Biochemist: The target is a putative NrdI-like protein from Weissella, possibly just one domain of it.

Its sequence is: MKVRLLYTSISGNTRSFVNHLVTYATERDDLTFEAVEISDASFDQDETAPFFAFVPTYLDGGNGIDNGVKEIMTNALADQISYGDNRQHLLGIVGSGNKNFNAQYILTARRYAVAFQAPVIASYELRGTPRDIETVYAAISQRLLEAGYQ

The starting minibinder is: QDDFNKDTKDLLKEIVIQLAGAGLIPKEFSNIDVVMKEYAKKHGKTVESLEKEMEKDDIKGLEMLVKFFEEKGMKEPAELVKKQIENFKKEQ

Co-folded model of the target and the binder:
Amino acid sequence: MKVRLLYTSISGNTRSFVNHLVTYATERDDLTFEAVEISDASFDQDETAPFFAFVPTYLDGGNGIDNGVKEIMTNALADQISYGDNRQHLLGIVGSGNKNFNAQYILTARRYAVAFQAPVIASYELRGTPRDIETVYAAISQRLLEAGYQ
Amino acid sequence: QDDFNKDTKDLLKEIVIQLAGAGLIPKEFSNIDVVMKEYAKKHGKTVESLEKEMEKDDIKGLEMLVKFFEEKGMKEPAELVKKQIENFKKEQ
């Protein structure tokens, strides 16, 4: 079964995580992931099959609680999810962040969950770890099962 | 073999972007290249030699950030990076 993984990567760390996840899936011979990097240069595309969004947390100028919080460098991903009927096929969100920022941890992913009515199914910090790959793969597999694809 | 997230410069990129996004450092320092150029100049190094010193050495890269922020008088960002170093040292 092919599942699309839509992501934005600012520092290269999300791209690296998603690519390792794609490789991990190949080794298990169960799910096939197609990694799709979204940037400001991306054209709008229809998503007609189930997909997951990988959402890094980058905020502009705020403390992440009450004042002036803005997402930076992730608007293109939100636009892609909003395009056409795409949001109806978004099954889950994987957030990345840094717990040293406390209340800001995965704030962007949590906002996506509210905006697009899809669950945050997993999270990891910074570049992630091999254990995070295993956890995210299991979370995606479980979410697909719950949604009736497996 | 296991090339999982071994690019130290990419780690530093993410850290400075996060600090700037939290409002803890000036936005110009959200660009790691600016940070490395200023640090290298102050310490009589080239950017290339600095990159080689920290190549695949996350602790050394983070220690450069600590010193950069301390030299700028930015104590809170420096302390957050020190906590990140501690977290990396606790991982087995």
């Amino acid at each position: 079964m092919k599942v699309r993984l839509l992501y934005t990567s600012i520092s290269g760390n999300t791209r690296s995580f998603v690519n390792h996840l794609v490789t991990y899936a190949t080794e298990r011979d169960d799910l096939t992931f197609e990694a799709v990097e979204i940037s400001d240069a991306s054209f709008d595309q229809d998503e007609t099959a189930p997909f997951f969004a990988f959402v890094p947390t980058y905020l502009d100028g705020g403390n992440g609680i009450d004042n002036g919080v803005k997402e930076i460098m992730t608007n293109a991903l939100a636009d892609q999810i909003s395009y056409g009927d795409n949001r109806q096929h978004l099954l889950g969100i994987v957030g990345s962040g840094n717990k040293n920022f406390n209340a800001q941890y995965i704030l962007t992913a949590r906002r996506y969950a509210v905006a697009f009515q899809a669950p945050v199914i997993a999270s990891y910090e910074l570049r992630g770890t091999p254990r995070d790959i295993e956890t995210v793969y299991a979370a995606i597999s479980q979410r697909l099962l719950e949604a009736g694809y497996q | 073999q296991d090339d999982f997230n071994k690019d130290t410069k990419d780690l530093l990129k993410e850290i400075v972007i996060q600090l700037a996004g939290a409002g803890l450092i000036p936005k110009e320092f959200s660009n790691i290249d600016v940070v490395m150029k200023e640090y290298a100049k102050k310490h009589g190094k080239t950017v290339e030699s600095l990159e080689k010193e920290m190549e695949k050495d996350d602790i050394k890269g983070l220690e450069m950030l600590v010193k950069f922020f301390e030299e700028k008088g930015m104590k809170e960002p420096a302390e957050l990076v020190k906590k990140q170093i501690e977290n990396f040292k606790k991982e087995q």

Where do they meet?

Structural biologist: Mostly on target loops, around Ser11, Tyr58 to Gly61, Asn98 to Phe101, and Leu126 and Arg127. The binder's first helix supplies most of the contacts, with help from its fourth and fifth. Every structure and outcome here is a computer prediction, and none is measured.

Biochemist: Is the D7E, Q84N mutant predicted to bind more strongly or more weakly than the starting design?

Structural biologist: More strongly, so it becomes the parent sequence. Binder residue 7 only grazes target Arg127, before and after. In the fifth helix, the shorter Asn84 keeps glutamine's hydrogen bonds to target Asn98 and Asn100 but leaves Leu126, while binder Leu80 gains a backbone hydrogen bond to Asn100. A shorter amide may let that helix settle closer, though either mutation could be responsible.

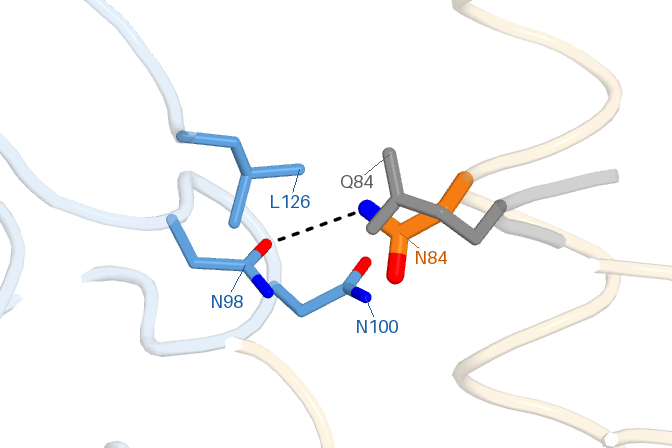
Q84N beside target Asn98, Asn100 and Leu126, with the old side chain gray, the new one orange and target residues blue. Each close-up shows one of several predicted models, with close polar atoms joined by dashes; the text follows the consensus of the predictions, so the two can differ.

Biochemist: Does I17G with D58P undermine what the parent sequence does well?

Structural biologist: Yes, predicted binding falls sharply, and no reliable pose emerges. Binder Ile17 rests against target Tyr58 and Met73, and binder Asp58 forms a salt bridge with target Arg127. Glycine removes the hydrophobic side chain, proline removes the charge, and both tend to destabilize helices.

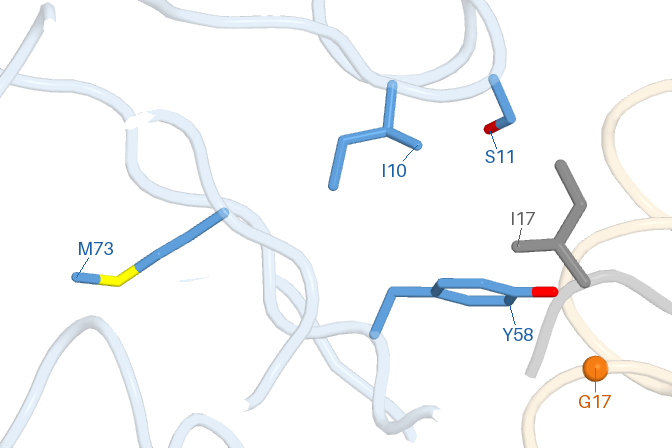
I17G near target Tyr58 and Met73.

Biochemist: Will E7F with I17V let the binder engage the target more strongly?

Structural biologist: No, far less strongly in the prediction, which cannot place the binder with confidence. Valine has less reach toward target Tyr58 and Met73, while phenylalanine puts a bulky ring where glutamate lay near target Arg127. Either could hurt.

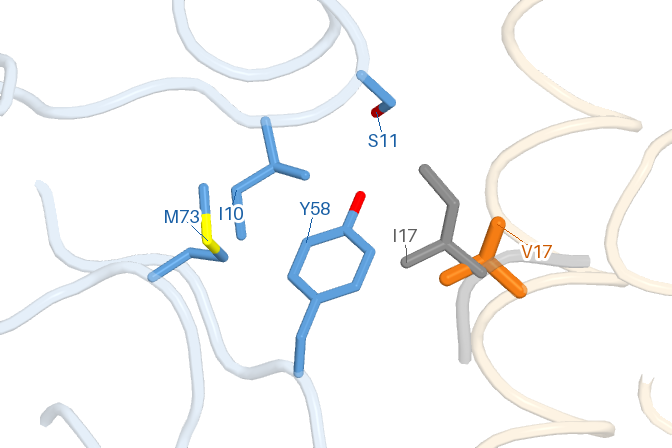
I17V near target Tyr58 and Met73.

Biochemist: Is F4Y with L80I a stronger or weaker binder than the parent sequence?

Structural biologist: Weaker, as modelled, with an uncertain pose. Binder Phe4 lies against target Phe17, His20, Pro130 and Ile133, a largely nonpolar patch that may not welcome a hydroxyl. Isoleucine branches closer to the backbone than leucine, which could disturb the contact of binder residue 80 with target Asn100.

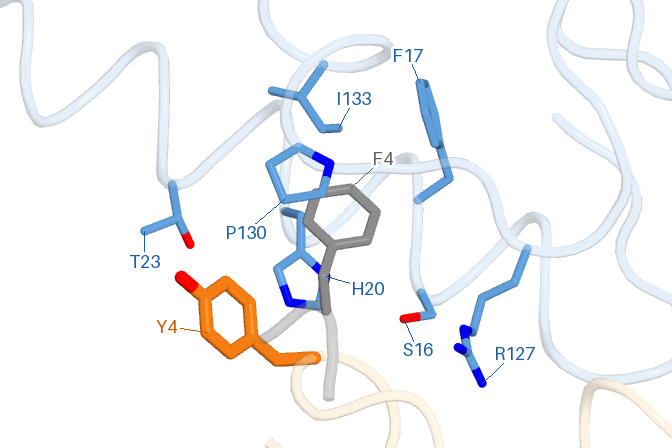
F4Y laid onto the earlier design's pose, near target Phe17, His20, Pro130 and Ile133.

Biochemist: Does K6W with E14T undermine the parent sequence?

Structural biologist: Yes, expected binding drops and the placement becomes unreliable. Binder Lys6 has no consistent target contact, but Glu14 hydrogen-bonds to target Ser11 and Tyr58 and lies against Leu126. Threonine is probably too short to do the same, although the tryptophan may contribute to the loss.

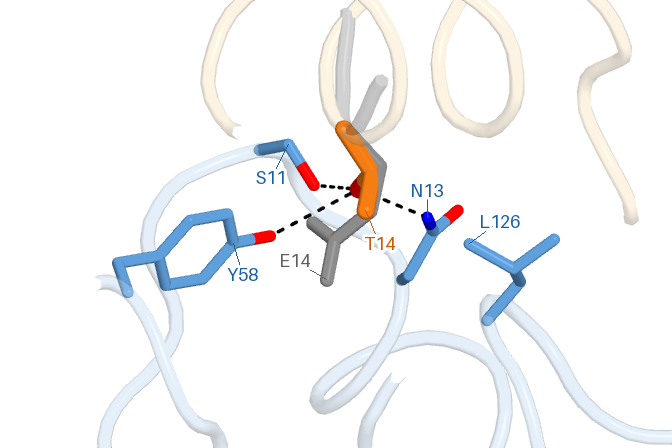
E14T among target Ser11, Tyr58 and Leu126.

Biochemist: Will Q18S strengthen the binder's hold?

Structural biologist: No, the predicted hold is much weaker, with no dependable pose. Binder Gln18 packs against target Tyr58 and Phe101 while hydrogen-bonding to Asn98. Serine is still polar, but it probably lacks the length to cover the rings and reach that partner.

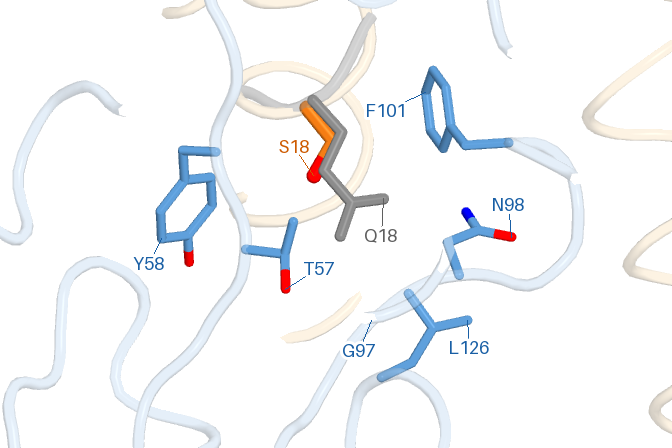
Q18S laid onto the earlier design's pose, near target Tyr58, Asn98 and Phe101.

Biochemist: Is L11M with D58P stronger or weaker than the parent sequence?

Structural biologist: Weaker by prediction, and its position on the target is unresolved. Binder Leu11 makes a hydrophobic contact with target Leu126, which the more flexible methionine might fit less well. Proline again removes the charge that pairs with target Arg127, so the two effects cannot be separated.

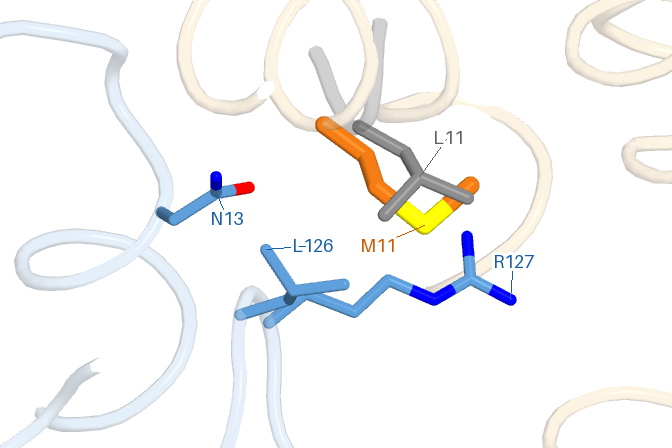
L11M near target Leu126 and Arg127.

Biochemist: Does I17T alone undermine the parent sequence?

Structural biologist: Yes, computed binding falls steeply and no convincing pose remains. Threonine is branched like isoleucine, but smaller and polar. Together with the glycine and valine mutants, this suggests that target Tyr58 and Met73 need a substantial hydrophobic partner.

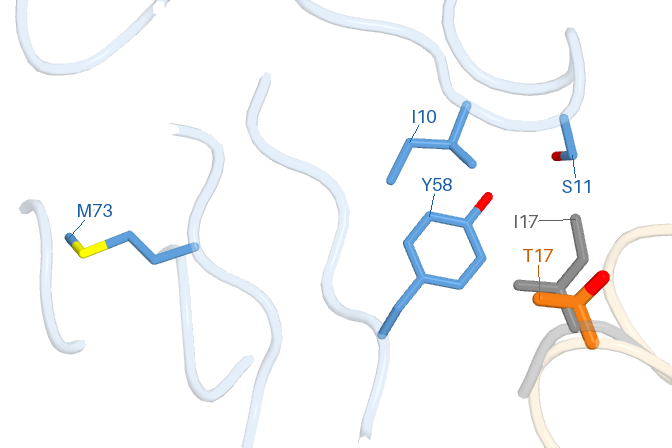
I17T near target Tyr58 and Met73.

Biochemist: Will A22N let the binder engage more strongly?

Structural biologist: Yes, far more strongly in the prediction, and this mutant becomes the parent sequence. Binder Ala22, late in the first helix, touches target Gly62 and Phe101. Asparagine keeps the Phe101 contact and adds a hydrogen bond to target Gln104, which a methyl group cannot make. That plausibly anchors this end of the helix. Binder Leu19 also meets Phe101, and binder Glu14 trades its side-chain hydrogen bonds with target Ser11 and Tyr58 for one with Asn13.

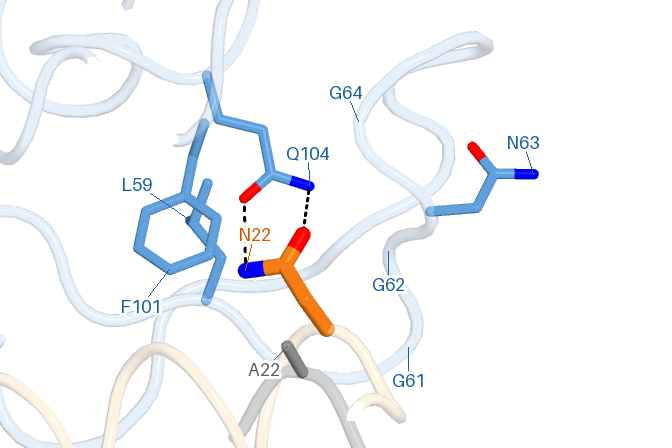
A22N near target Gly62, Phe101 and Gln104.

Biochemist: Is F4T with E14Q stronger or weaker than this new parent sequence?

Structural biologist: Weaker, as computed. Binder Phe4 leans on target His20, whereas threonine makes no lasting contact. Binder Gln14 keeps glutamate's contacts with target Asn13, Tyr58 and Leu126 but loses a backbone hydrogen bond to Ser11. Binder Gln18 gains one to the backbone of target Thr57. Losing the aromatic ring may be the cost, but the pair leaves that open.

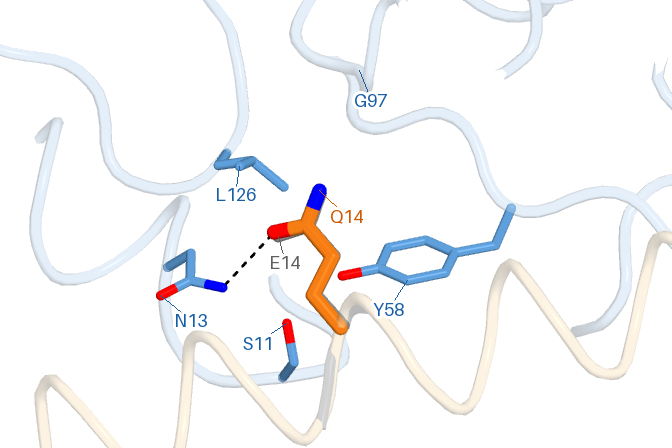
E14Q among target Ser11, Asn13, Tyr58 and Leu126.

Biochemist: Does E7T with I15L undermine the parent sequence?

Structural biologist: Yes, severely in the prediction, which gives no trustworthy pose. In the parent sequence, the backbone of binder Glu7 hydrogen-bonds to target Arg127, and binder Ile15 touches target Leu126. Threonine removes a negative charge near the arginine, and leucine reshapes the hydrophobic contact. Either might matter.

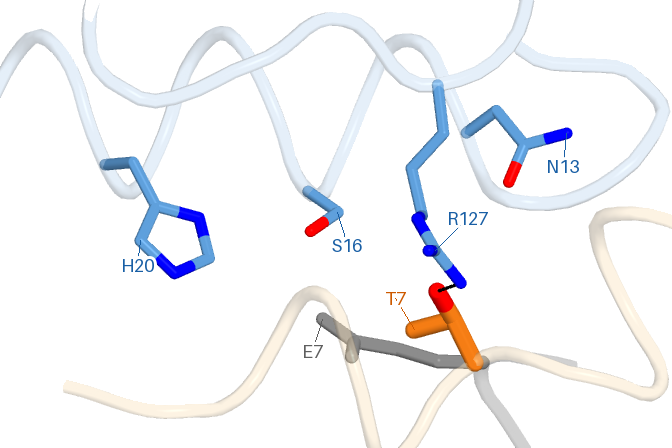
E7T near target Asn13, Ser16 and Arg127.

Biochemist: Will E7L by itself tighten the interaction?

Structural biologist: No, predicted binding is much weaker. Binder Leu7 packs against target Arg127, but the backbone hydrogen bond disappears, and a regained bond from binder Glu14 to target Ser11 does not compensate. Glutamate's charge may help hold this stretch of helix beside the arginine.

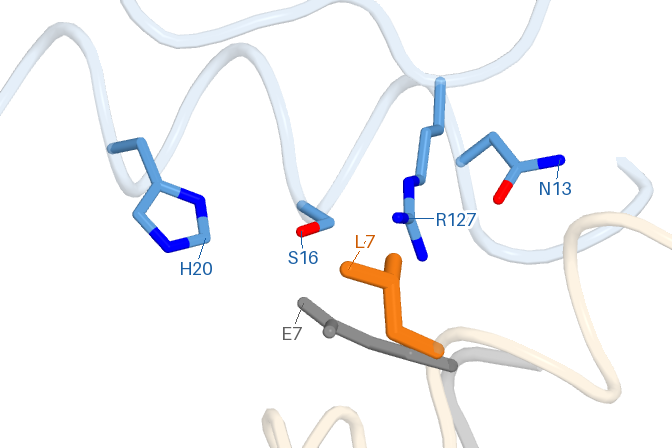
E7L near target Ser16 and Arg127.

Biochemist: Is the polar E7N mutant stronger or weaker than the parent sequence?

Structural biologist: Weaker, the prediction says. Binder Asn7 only brushes target Arg127, and binder Asn84 loses its hydrogen bond to target Asn98. Polarity alone seems insufficient, so glutamate's charge, length or helix preference may count.

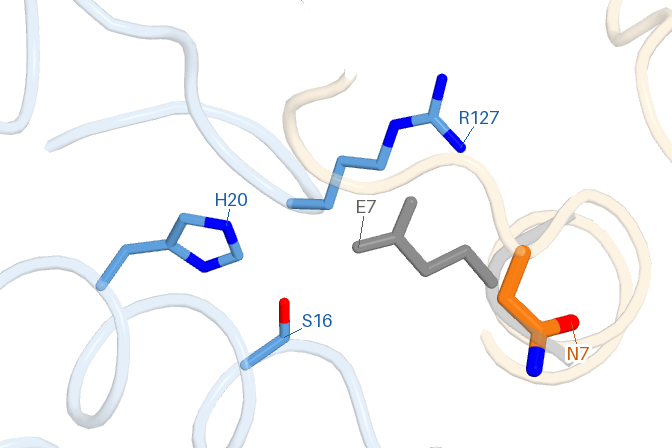
E7N near target Ser16, His20 and Arg127.

Biochemist: Does E7K with D10I undermine the parent sequence?

Structural biologist: Yes, the expected loss is large, and the pose is in doubt. Lysine brings a positive charge toward target Arg127. Binder Asp10 touches target Ser11 and hydrogen-bonds through its backbone to Asn13, so isoleucine puts a nonpolar group in polar surroundings. Both could be unfavorable.

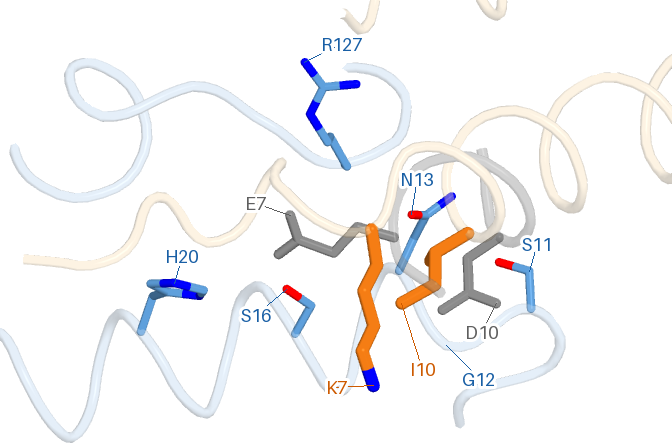
D10I and E7K near target Ser11, Asn13 and Arg127.

Biochemist: Will E14Q with M54A let the binder engage more strongly?

Structural biologist: Yes, predicted binding improves, and both mutations enter the parent sequence. Binder Gln14 gives up the backbone bond to target Ser11, keeps the Asn13 bond and the packing on Tyr58 and Leu126, and adds a hydrogen bond to Tyr58. An amide can both donate and accept, which may suit these neighbors. Binder Gln18 again bonds to the backbone of target Thr57. Binder residue 54, in the third helix, has no consistent target contact either way, so contacts cannot explain its role. Since E14Q lost ground alongside F4T, it cannot take sole credit.

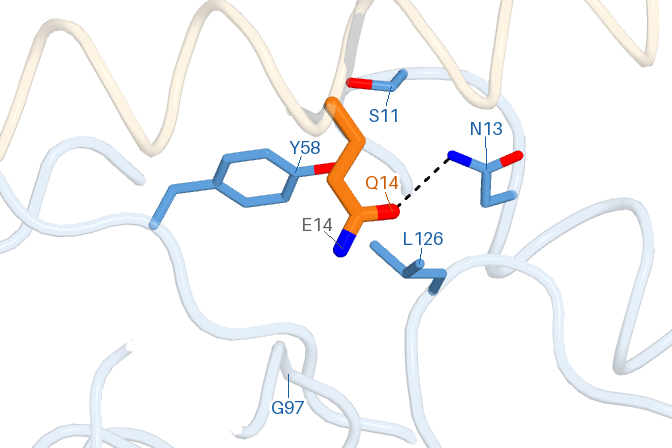
E14Q among target Asn13, Tyr58 and Leu126.

Biochemist: Is L11E with D58M stronger or weaker than that parent sequence?

Structural biologist: Far weaker as modelled, without a credible pose. Glutamate places a charge where binder Leu11 meets hydrophobic target Leu126, and methionine cannot replace the salt bridge from binder Asp58 to target Arg127. Either mismatch could account for it.

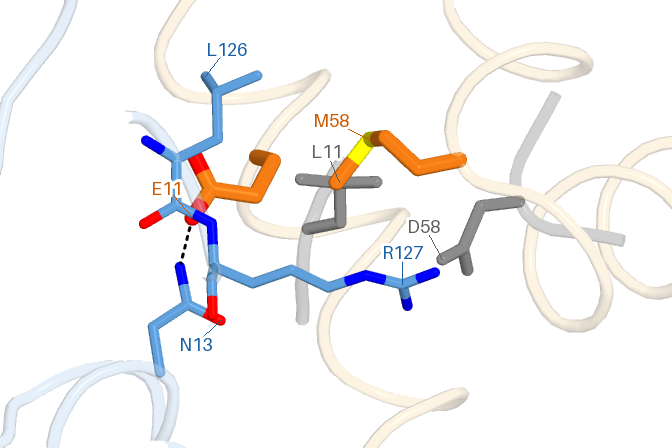
L11E and D58M near target Leu126 and Arg127.

Biochemist: Which design is best overall?

Structural biologist: The one carrying D7E, E14Q, A22N, M54A and Q84N. Its predicted binding is far better than the starting design's, and its interface is confidently modelled.

Its sequence is: QDDFNKETKDLLKQIVIQLAGNGLIPKEFSNIDVVMKEYAKKHGKTVESLEKEAEKDDIKGLEMLVKFFEEKGMKEPAELVKKNIENFKKEQ

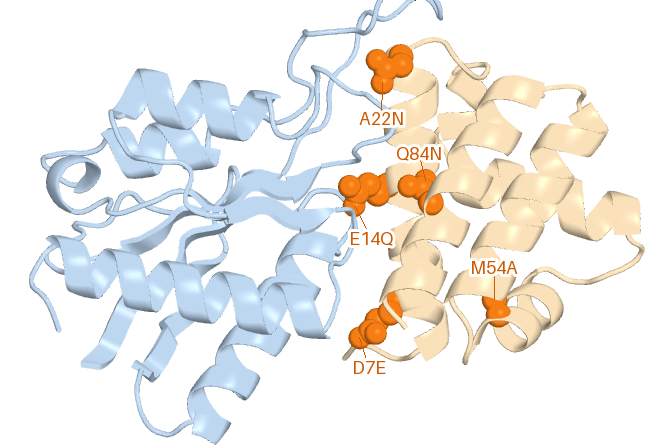
The whole final complex, with the target pale blue, the binder pale orange and side chains that differ from the start as orange spheres.

Biochemist: So what does this target want from a binder?

Structural biologist: The predictions favor a helix that combines hydrophobic packing with well-placed amides. Single mutations give the clearest evidence: binder Ile17 against target Tyr58, Gln18 reaching target Asn98 and Phe101, Asn22 bonding to target Gln104, and Glu7 beside target Arg127.

Support is less direct for binder Gln14 at target Asn13 and Tyr58, Asn84 at target Asn98 and Asn100, Leu11 on target Leu126, and Asp58 paired with target Arg127, because those positions change only in pairs. The best design also pairs binder Lys27 with target Asp60, and makes backbone hydrogen bonds from binder Gly21 and Asn22 to the target's glycine-rich loop.

The predictions argue against shrinking binder residues 17 or 18, or trading Glu7 for a neutral or positive residue. More tentatively, they disfavor a charge against target Leu126, proline in place of binder Asp58, and replacing binder Phe4.